Engineer: The target is an integrase from Methylomonas.

Target sequence: MAIHQDENGIWHVQVQRKGIPRIRRRGFLSKDAAIVFERNYLEKHRAAAGSSGDGRLLSELIELWFVRHGAHLVDGKRQRRELLSIAAELKNPVASRLSRDQFLAYRYGKTRQADTAGLRLFNQAHHGLIAMFNRLRNLREIDYTSPVCDLDLIEL

Starting minibinder: SDPYDRLLDEVDRLAKEHGLTEREYFKVRGYLSEPGYALKKALSDEEFYRVGKRLIEDKVREILRRKQ

This is the structural model for those sequences.
């Protein structure tokens, strides 16, 4: 009931517990990803009493993006690897709480000594995050706009 | 070489030629993913390159028109 695999091999999570907002999430490629999501969801809502925000980690949104969209792209596996690397460098925050200032600090660290090629690589990573968040919003998997989407790329 | 990589080189060339901003560059580059994995499997490398090249050329023209 809480975690199950559908006929297409895609894993689903449904949380129905007293005092915790009911949730159903689909699109996990592995049982382990679904389990991690469920544990983080339960702990976050227990620890953050009174919060009603989206508590999914950035890595969890990246996996959802991959199942729903990225897996069909010519370079989807490469994009997934790049996005997961970015998430790790950001210390895998709760996606909905990734702030403008947090991302700008990350940008500064990555770009302060970069040559033109390094700036282009950062722009690729930044664009990838924007595209992921926009796709998930268009798919109605999230209902917010990340501050990352409002920041300009670095002109070369 | 892989036709996807050839198309990336073509996007780089067109971006330089037309002075595209970084946002515009990545917008054009994003269209290279749009044919999808199934289409890449169905086409020869040269057919895939031709389709991709048309897509990026069309997108660049659209961008340039909107800047007028």
């Amino acid at each position: 009931m809480a975690i199950h695999q559908d006929e297409n091999g895609i894993w689903h999570v449904q949380v129905q517990r007293k005092g915790i907002p009911r949730i159903r999430r689909r699109g996990f490629l592995s049982k382990d990803a679904a389990i991690v999501f469920e544990r983080n969801y339960l702990e976050k809502h227990r620890a953050a009493a009174g919060s009603s925000g989206d508590g999914r980690l950035l890595s969890e949104l990246i996996e959802l993006w991959f199942v729903r969209h990225g897996a069909h792209l010519v370079d989807g596996k490469r994009q997934r690897r790049e996005l997961l690397s970015i998430a790790a460098e950001l210390k895998n925050p709760v996606a909905s709480r990734l702030s403008r200032d947090q991302f700008l600090a990350y940008r500064y660290g990555k770009t302060r000594q970069a040559d033109t090629a390094g700036l282009r690589l950062f722009n690729q990573a930044h664009h990838g995050l924007i595209a992921m968040f926009n796709r998930l919003r268009n798919l109605r998997e999230i209902d917010y706009t990340s501050p990352v989407c409002d920041l300009d790329l670095i002109e070369l | 070489s892989d036709p996807y990589d050839r198309l990336l080189d073509e996007v780089d060339r067109l971006a330089k030629e037309h002075g595209l901003t970084e946002r515009e560059y990545f917008k054009v580059r994003g269209y290279l993913s749009e044919p999808g994995y199934a289409l890449k499997k169905a086409l020869s490398d040269e057919e895939f390159y031709r389709v991709g090249k048309r897509l990026i050329e069309d997108k660049v023209r659209e961008i340039l028109r909107r800047k007028q």

Analyst: All structures and binding outcomes here are computed predictions, and none has been measured.

Engineer: What is your verdict on the binder swap G30E: a help, a hindrance, or neither?

Analyst: A large help to predicted binding. Glycine 30, in helix 2, has no stable contact, while glutamate reaches far enough to hydrogen-bond with target H127. Replacing glycine may also steady the helix. Although binder S33 loses a hydrogen bond to target D75, this mutant becomes the incumbent, the design to beat.

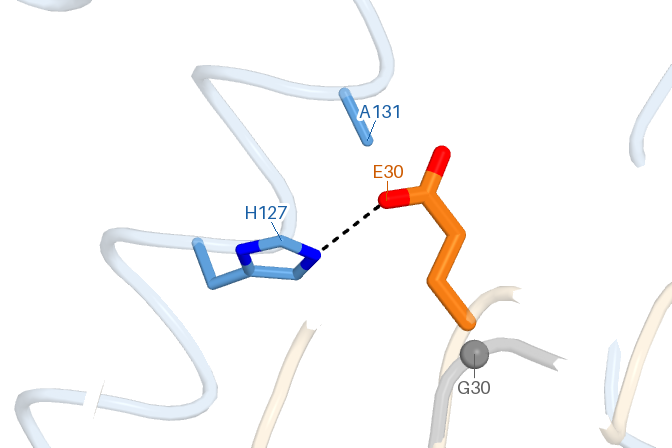
G30E beside target H127 and A131, with the old side chain gray, the new one orange and target residues blue. Each close-up shows one of several predicted models, with close polar atoms joined by dashes; the text counts only contacts that most of the models share.

Engineer: Does G36Y strengthen, weaken or preserve binding?

Analyst: Weakens it, by this estimate. Glycine 36 in helix 2 grazes the target's H72–V74 loop. Tyrosine rests against V74, but binder Y37 loses its backbone hydrogen bond with H72. Despite gains elsewhere, the bulky ring may disturb a close fit.

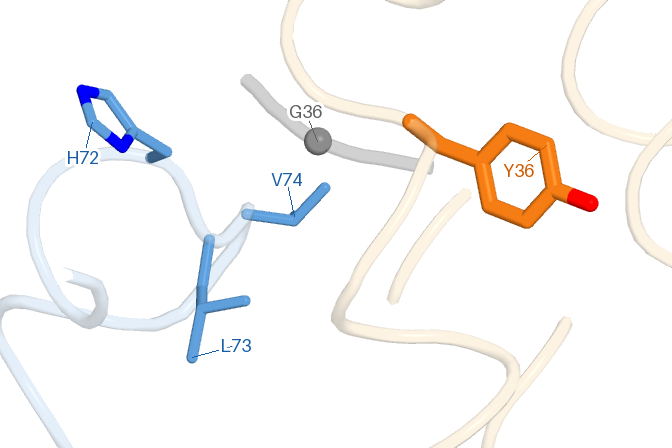
G36Y with target H72, L73 and V74.

Engineer: Is the E22N mutant a poorer binder than the incumbent?

Analyst: Yes, far poorer in the prediction. E22 in helix 2 forms a salt bridge with target R120, hydrogen-bonds to N123 and the E155 backbone, and lies against L153 and L156. Asparagine yields no reliable bound structure, probably because it lacks both the charge and the reach.

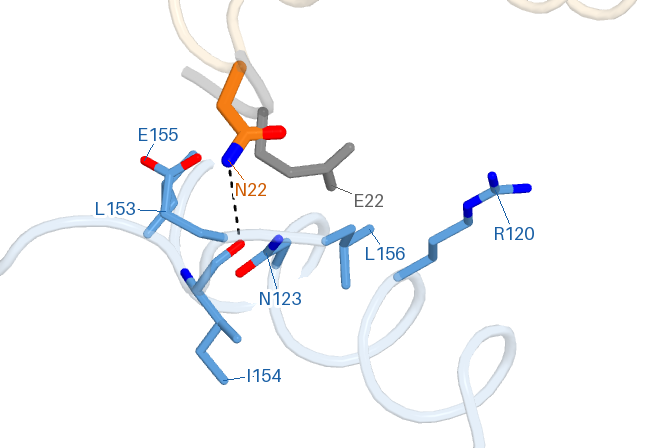
E22N with target R120, N123 and L153 through L156.

Engineer: Summarise the binding consequence of F26L.

Analyst: Sharply reduced predicted binding. One helical turn from position 22, F26 nestles against target R120, N123, Q124 and H127. With leucine, the complex cannot be modelled with confidence, suggesting that hydrophobicity alone cannot replace the broad, flat ring.

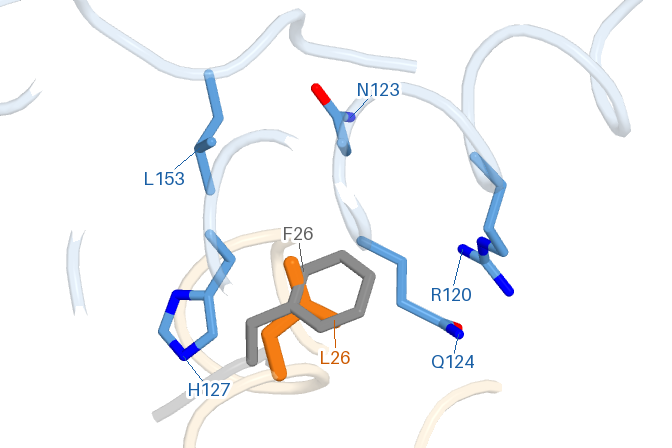
F26L with target R120, N123, Q124, H127 and L153.

Engineer: Is E22Y a help, a hindrance, or neither?

Analyst: A major predicted hindrance, with no dependable placement on the target. Tyrosine can hydrogen-bond, but it is bulky and neutral, so it cannot reproduce glutamate's salt bridge with target R120.

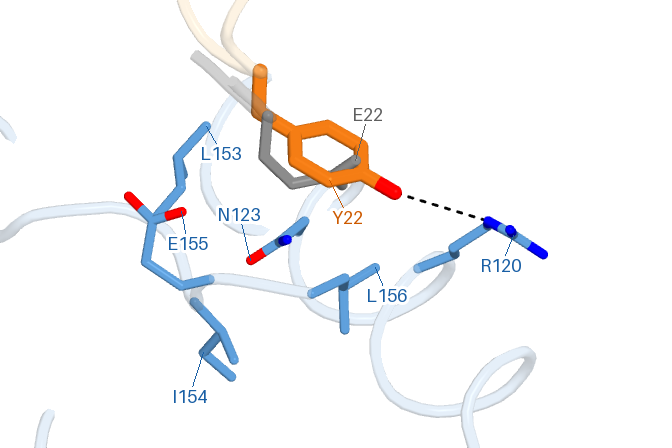
E22Y with target R120, N123 and L153 through L156.

Engineer: What is your best estimate of how Y25D affects binding?

Analyst: It weakens it greatly, by this estimate. Y25 in helix 2 lies against target R120 and hydrogen-bonds to it. Aspartate might seem a natural partner for arginine, yet no convincing complex emerges. It is probably too short and offers too little surface.

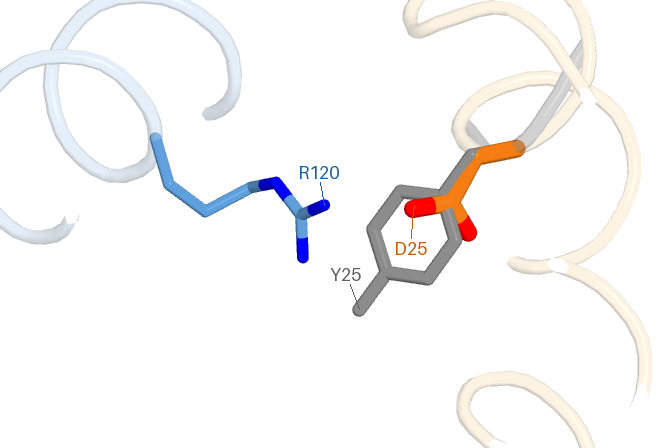
Y25D laid onto the earlier design's pose, with target R120.

Engineer: Does the Y25Q mutant bind more poorly than the incumbent?

Analyst: Yes, it is predicted to be much poorer, and its position on the target is again uncertain. Glutamine is longer than aspartate and can hydrogen-bond, so the two results suggest that target R120 favors tyrosine's aromatic surface.

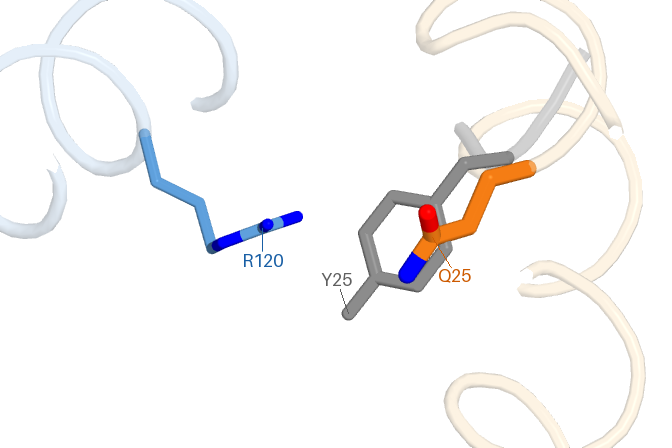
Y25Q with target R120.

Engineer: What does A38R mean for binding?

Analyst: Enhanced binding, as modelled. Neither side chain at this helix 2 position makes a lasting target contact. Elsewhere, binder F26 meets target L153, E34 meets L73, and S33 regains its bond to D75. However, the binder-to-target links E30–H127, E34–R135 and Y37–H72 disappear, so the contacts give no clear explanation. A38R joins G30E in the incumbent.

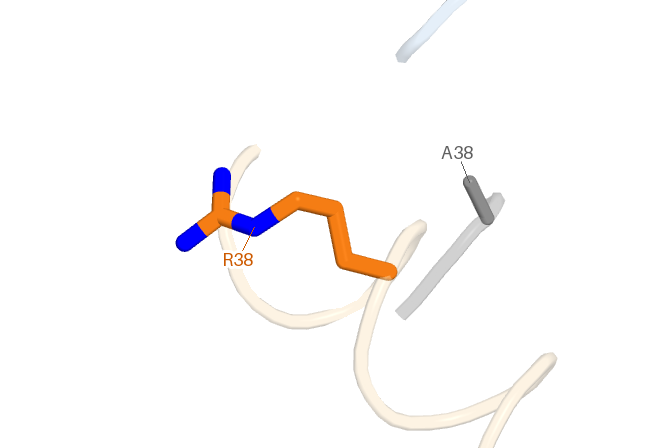
A38R, with no target residue near enough to draw.

Engineer: Your verdict on F26Q?

Analyst: A severe hindrance to predicted binding. Glutamine still touches target Q124 and H127 but gives up R120, N123 and L153. Target R120 also loses its salt bridge with binder D12, its close fit with E22 and its hydrogen bond with Y25. The phenyl ring seems to support that whole cluster.

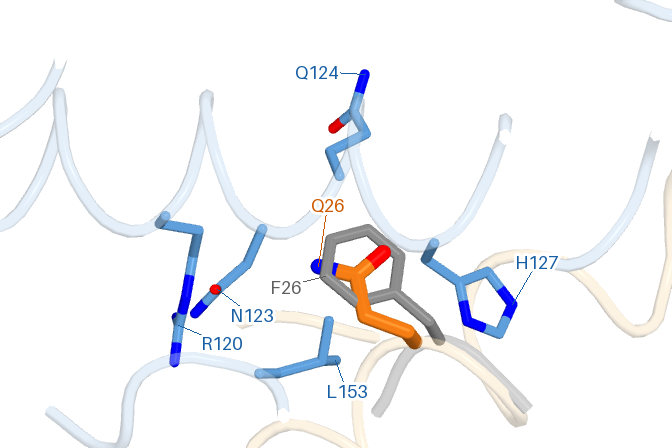
F26Q with target R120, N123, Q124, H127 and L153.

Engineer: Would you expect P35E to strengthen, weaken or preserve binding?

Analyst: Strengthen it, by this estimate. Neither residue engages the target steadily, but binder S33 gains hydrogen bonds to the backbone of target V74 and D75, and E34 recovers its salt bridge with R135, though F26 leaves L153. Removing proline may let this part of helix 2 settle more favorably. The incumbent takes on P35E.

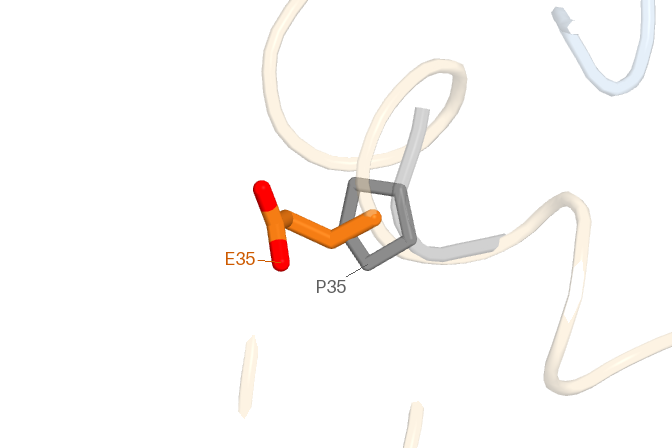
P35E, with no target residue within drawing range.

Engineer: Is Y4M a poorer binder than the incumbent?

Analyst: Yes, the prediction is poorer. Y4 in helix 1 covers target V74 and D75, whereas methionine reaches only V74, and binder S33 loses its bond to the D75 backbone. A flexible chain may cover this loop less well than a ring.

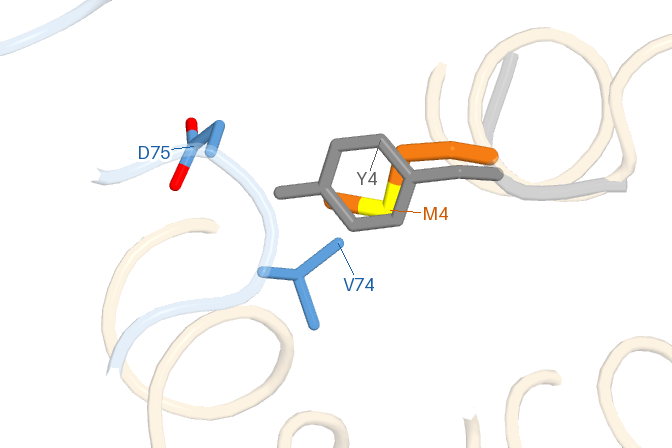
Y4M with target V74 and D75.

Engineer: Sum up the effect of S33W.

Analyst: Greatly reduced binding in the model. Serine 33 in helix 2 hydrogen-bonds to the backbone of target V74 and D75, and to the D75 side chain. Tryptophan touches L73, D75, Q79 and H127 but makes none of those bonds. The site appears to suit a small polar group better than bulk.

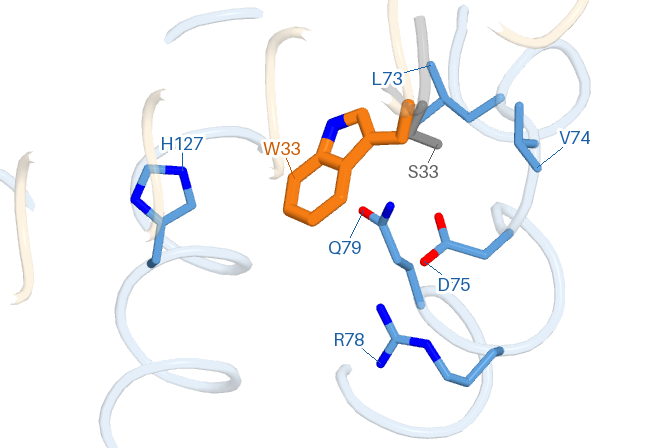
S33W with target L73, V74, D75, R78, Q79 and H127.

Engineer: With A38R and P35E now present, does E22Y help, hinder, or do neither?

Analyst: It again hinders predicted binding badly. This time tyrosine is placed against target L153 and L156, but glutamate's bonds to R120, N123 and E155 are gone. Binder D12 and Y25 also let go of R120, suggesting that these contacts depend on one another.

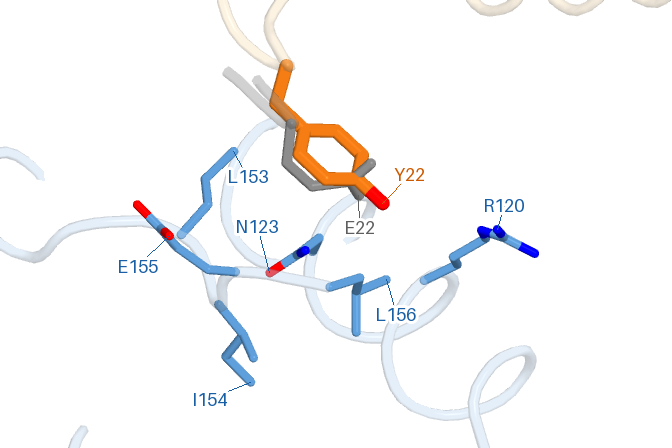
E22Y in the updated binder, with target R120, N123 and L153 through L156.

Engineer: How do you estimate F26W changes binding?

Analyst: It weakens it, by this estimate. Tryptophan keeps phenylalanine's four target partners and adds L153, but binder R29 loses its hydrogen bond to target Q124. The larger ring may crowd its neighbors. It costs less than leucine or glutamine did, consistent with a preference for aromatics.

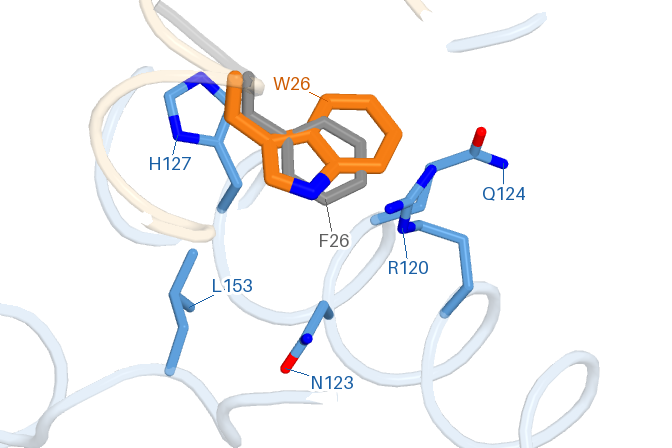
F26W with target R120, N123, Q124, H127 and L153.

Engineer: Does K27E make a poorer binder?

Analyst: No, a roughly equivalent one in the prediction. Lysine 27 in helix 2 only brushes target H127, and glutamate holds no contact. Charge seems to matter little at this edge, and the incumbent stays.

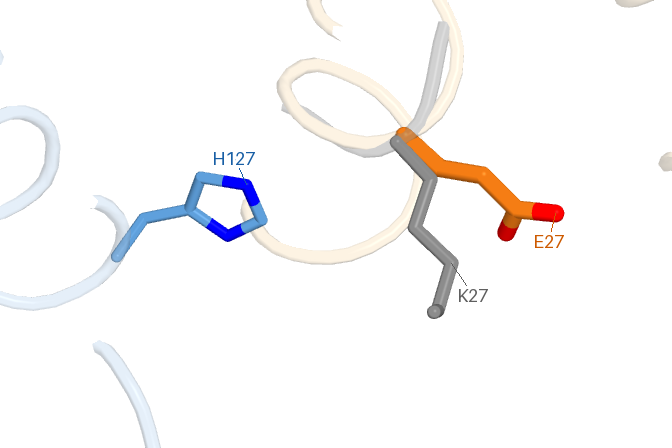
K27E with target H127.

Engineer: What is the binding consequence of Y37L?

Analyst: Reduced binding, as computed. Leucine touches the same target residues from helix 2 as tyrosine: H72, L73 and V74. Yet binder S33 loses its bonds to the V74 and D75 backbone, and binder K40 slips off V74. The ring may help seat this loop against its other partners.

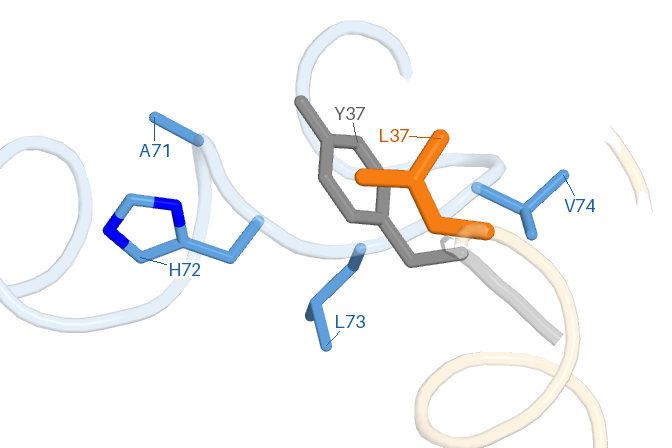
Y37L with target A71, H72, L73 and V74.

Engineer: Is T21H a help, a hindrance, or neither?

Analyst: Neither, really, as predicted. Threonine 21, in the loop before helix 2, skims target E155. Histidine makes fuller contact there without a clear benefit, so the swap is not kept.

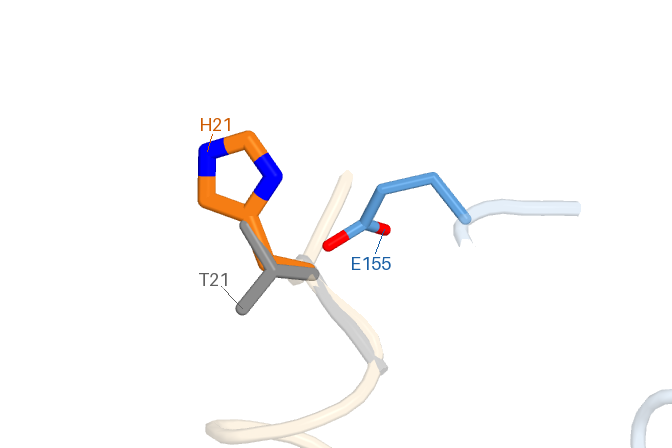
T21H with target E155.

Engineer: Does Y4F strengthen, weaken or preserve binding?

Analyst: Preserves it, by this estimate. Phenylalanine covers target V74 and D75 as tyrosine does. Set beside the methionine result, this suggests the ring matters and the hydroxyl is dispensable. The incumbent keeps Y4.

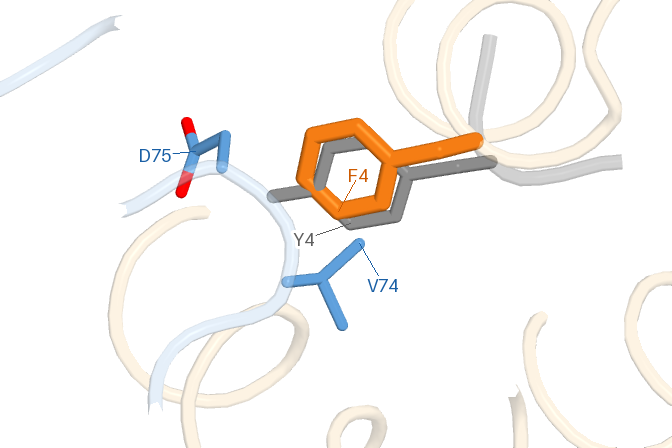
Y4F with target V74 and D75.

Engineer: Is the Y37F mutant poorer than the incumbent?

Analyst: No, it is predicted to be about equal. Phenylalanine retains the contacts with target H72, L73 and V74, without the neighboring losses seen with leucine. Again the ring appears to be the useful part, and the incumbent is unchanged.

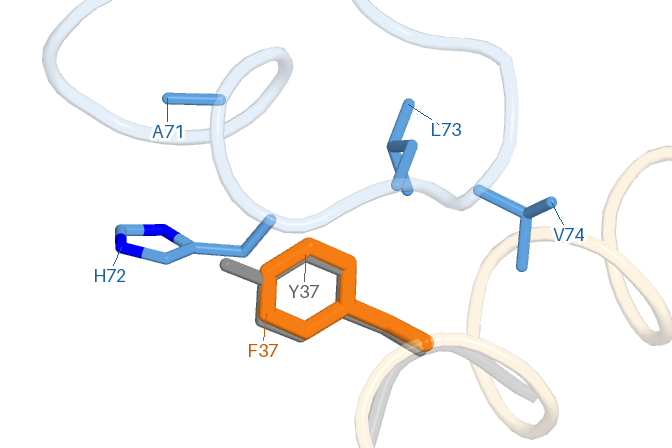
Y37F with target A71, H72, L73 and V74.

Engineer: Which design comes out best overall?

Analyst: The one carrying G30E, A38R and P35E. It has a confidently modelled interface and is predicted to bind far better than the starting design.

Final sequence: SDPYDRLLDEVDRLAKEHGLTEREYFKVREYLSEEGYRLKKALSDEEFYRVGKRLIEDKVREILRRKQ

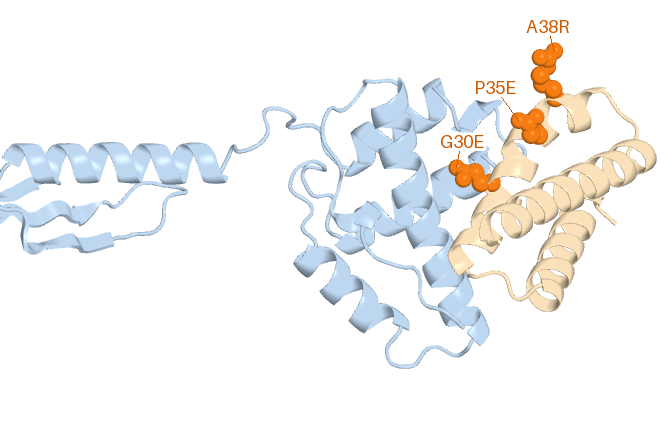
The whole final complex, with the target pale blue, the binder pale orange and side chains that differ from the start shown as orange spheres.

Engineer: So what does this target want from a binder?

Analyst: The predictions favor holding two patches. Around target R120, N123, Q124 and H127, they favor binder glutamate at 22 for charge and hydrogen bonds, tyrosine at 25, and phenylalanine at 26. D12 adds a second salt bridge to R120, though it is never varied.

At the target's H72–D75 loop, they favor tyrosine or phenylalanine at binder positions 4 and 37, and a small hydrogen-bonding serine at 33. Binder K40 rests on V74, and E34 pairs with target R135 nearby.

They also favor glutamates at binder positions 30 and 35 and arginine at 38. None has a steady target contact in the final model, so their benefit may be indirect. Positions 21 and 27 tolerate the swaps tried.

The predictions argue against removing the charge at 22, replacing the rings at 4, 25, 26 or 37 with nonaromatic side chains, and adding bulk at 26, 33 or 36, even when that bulk touches more of the target.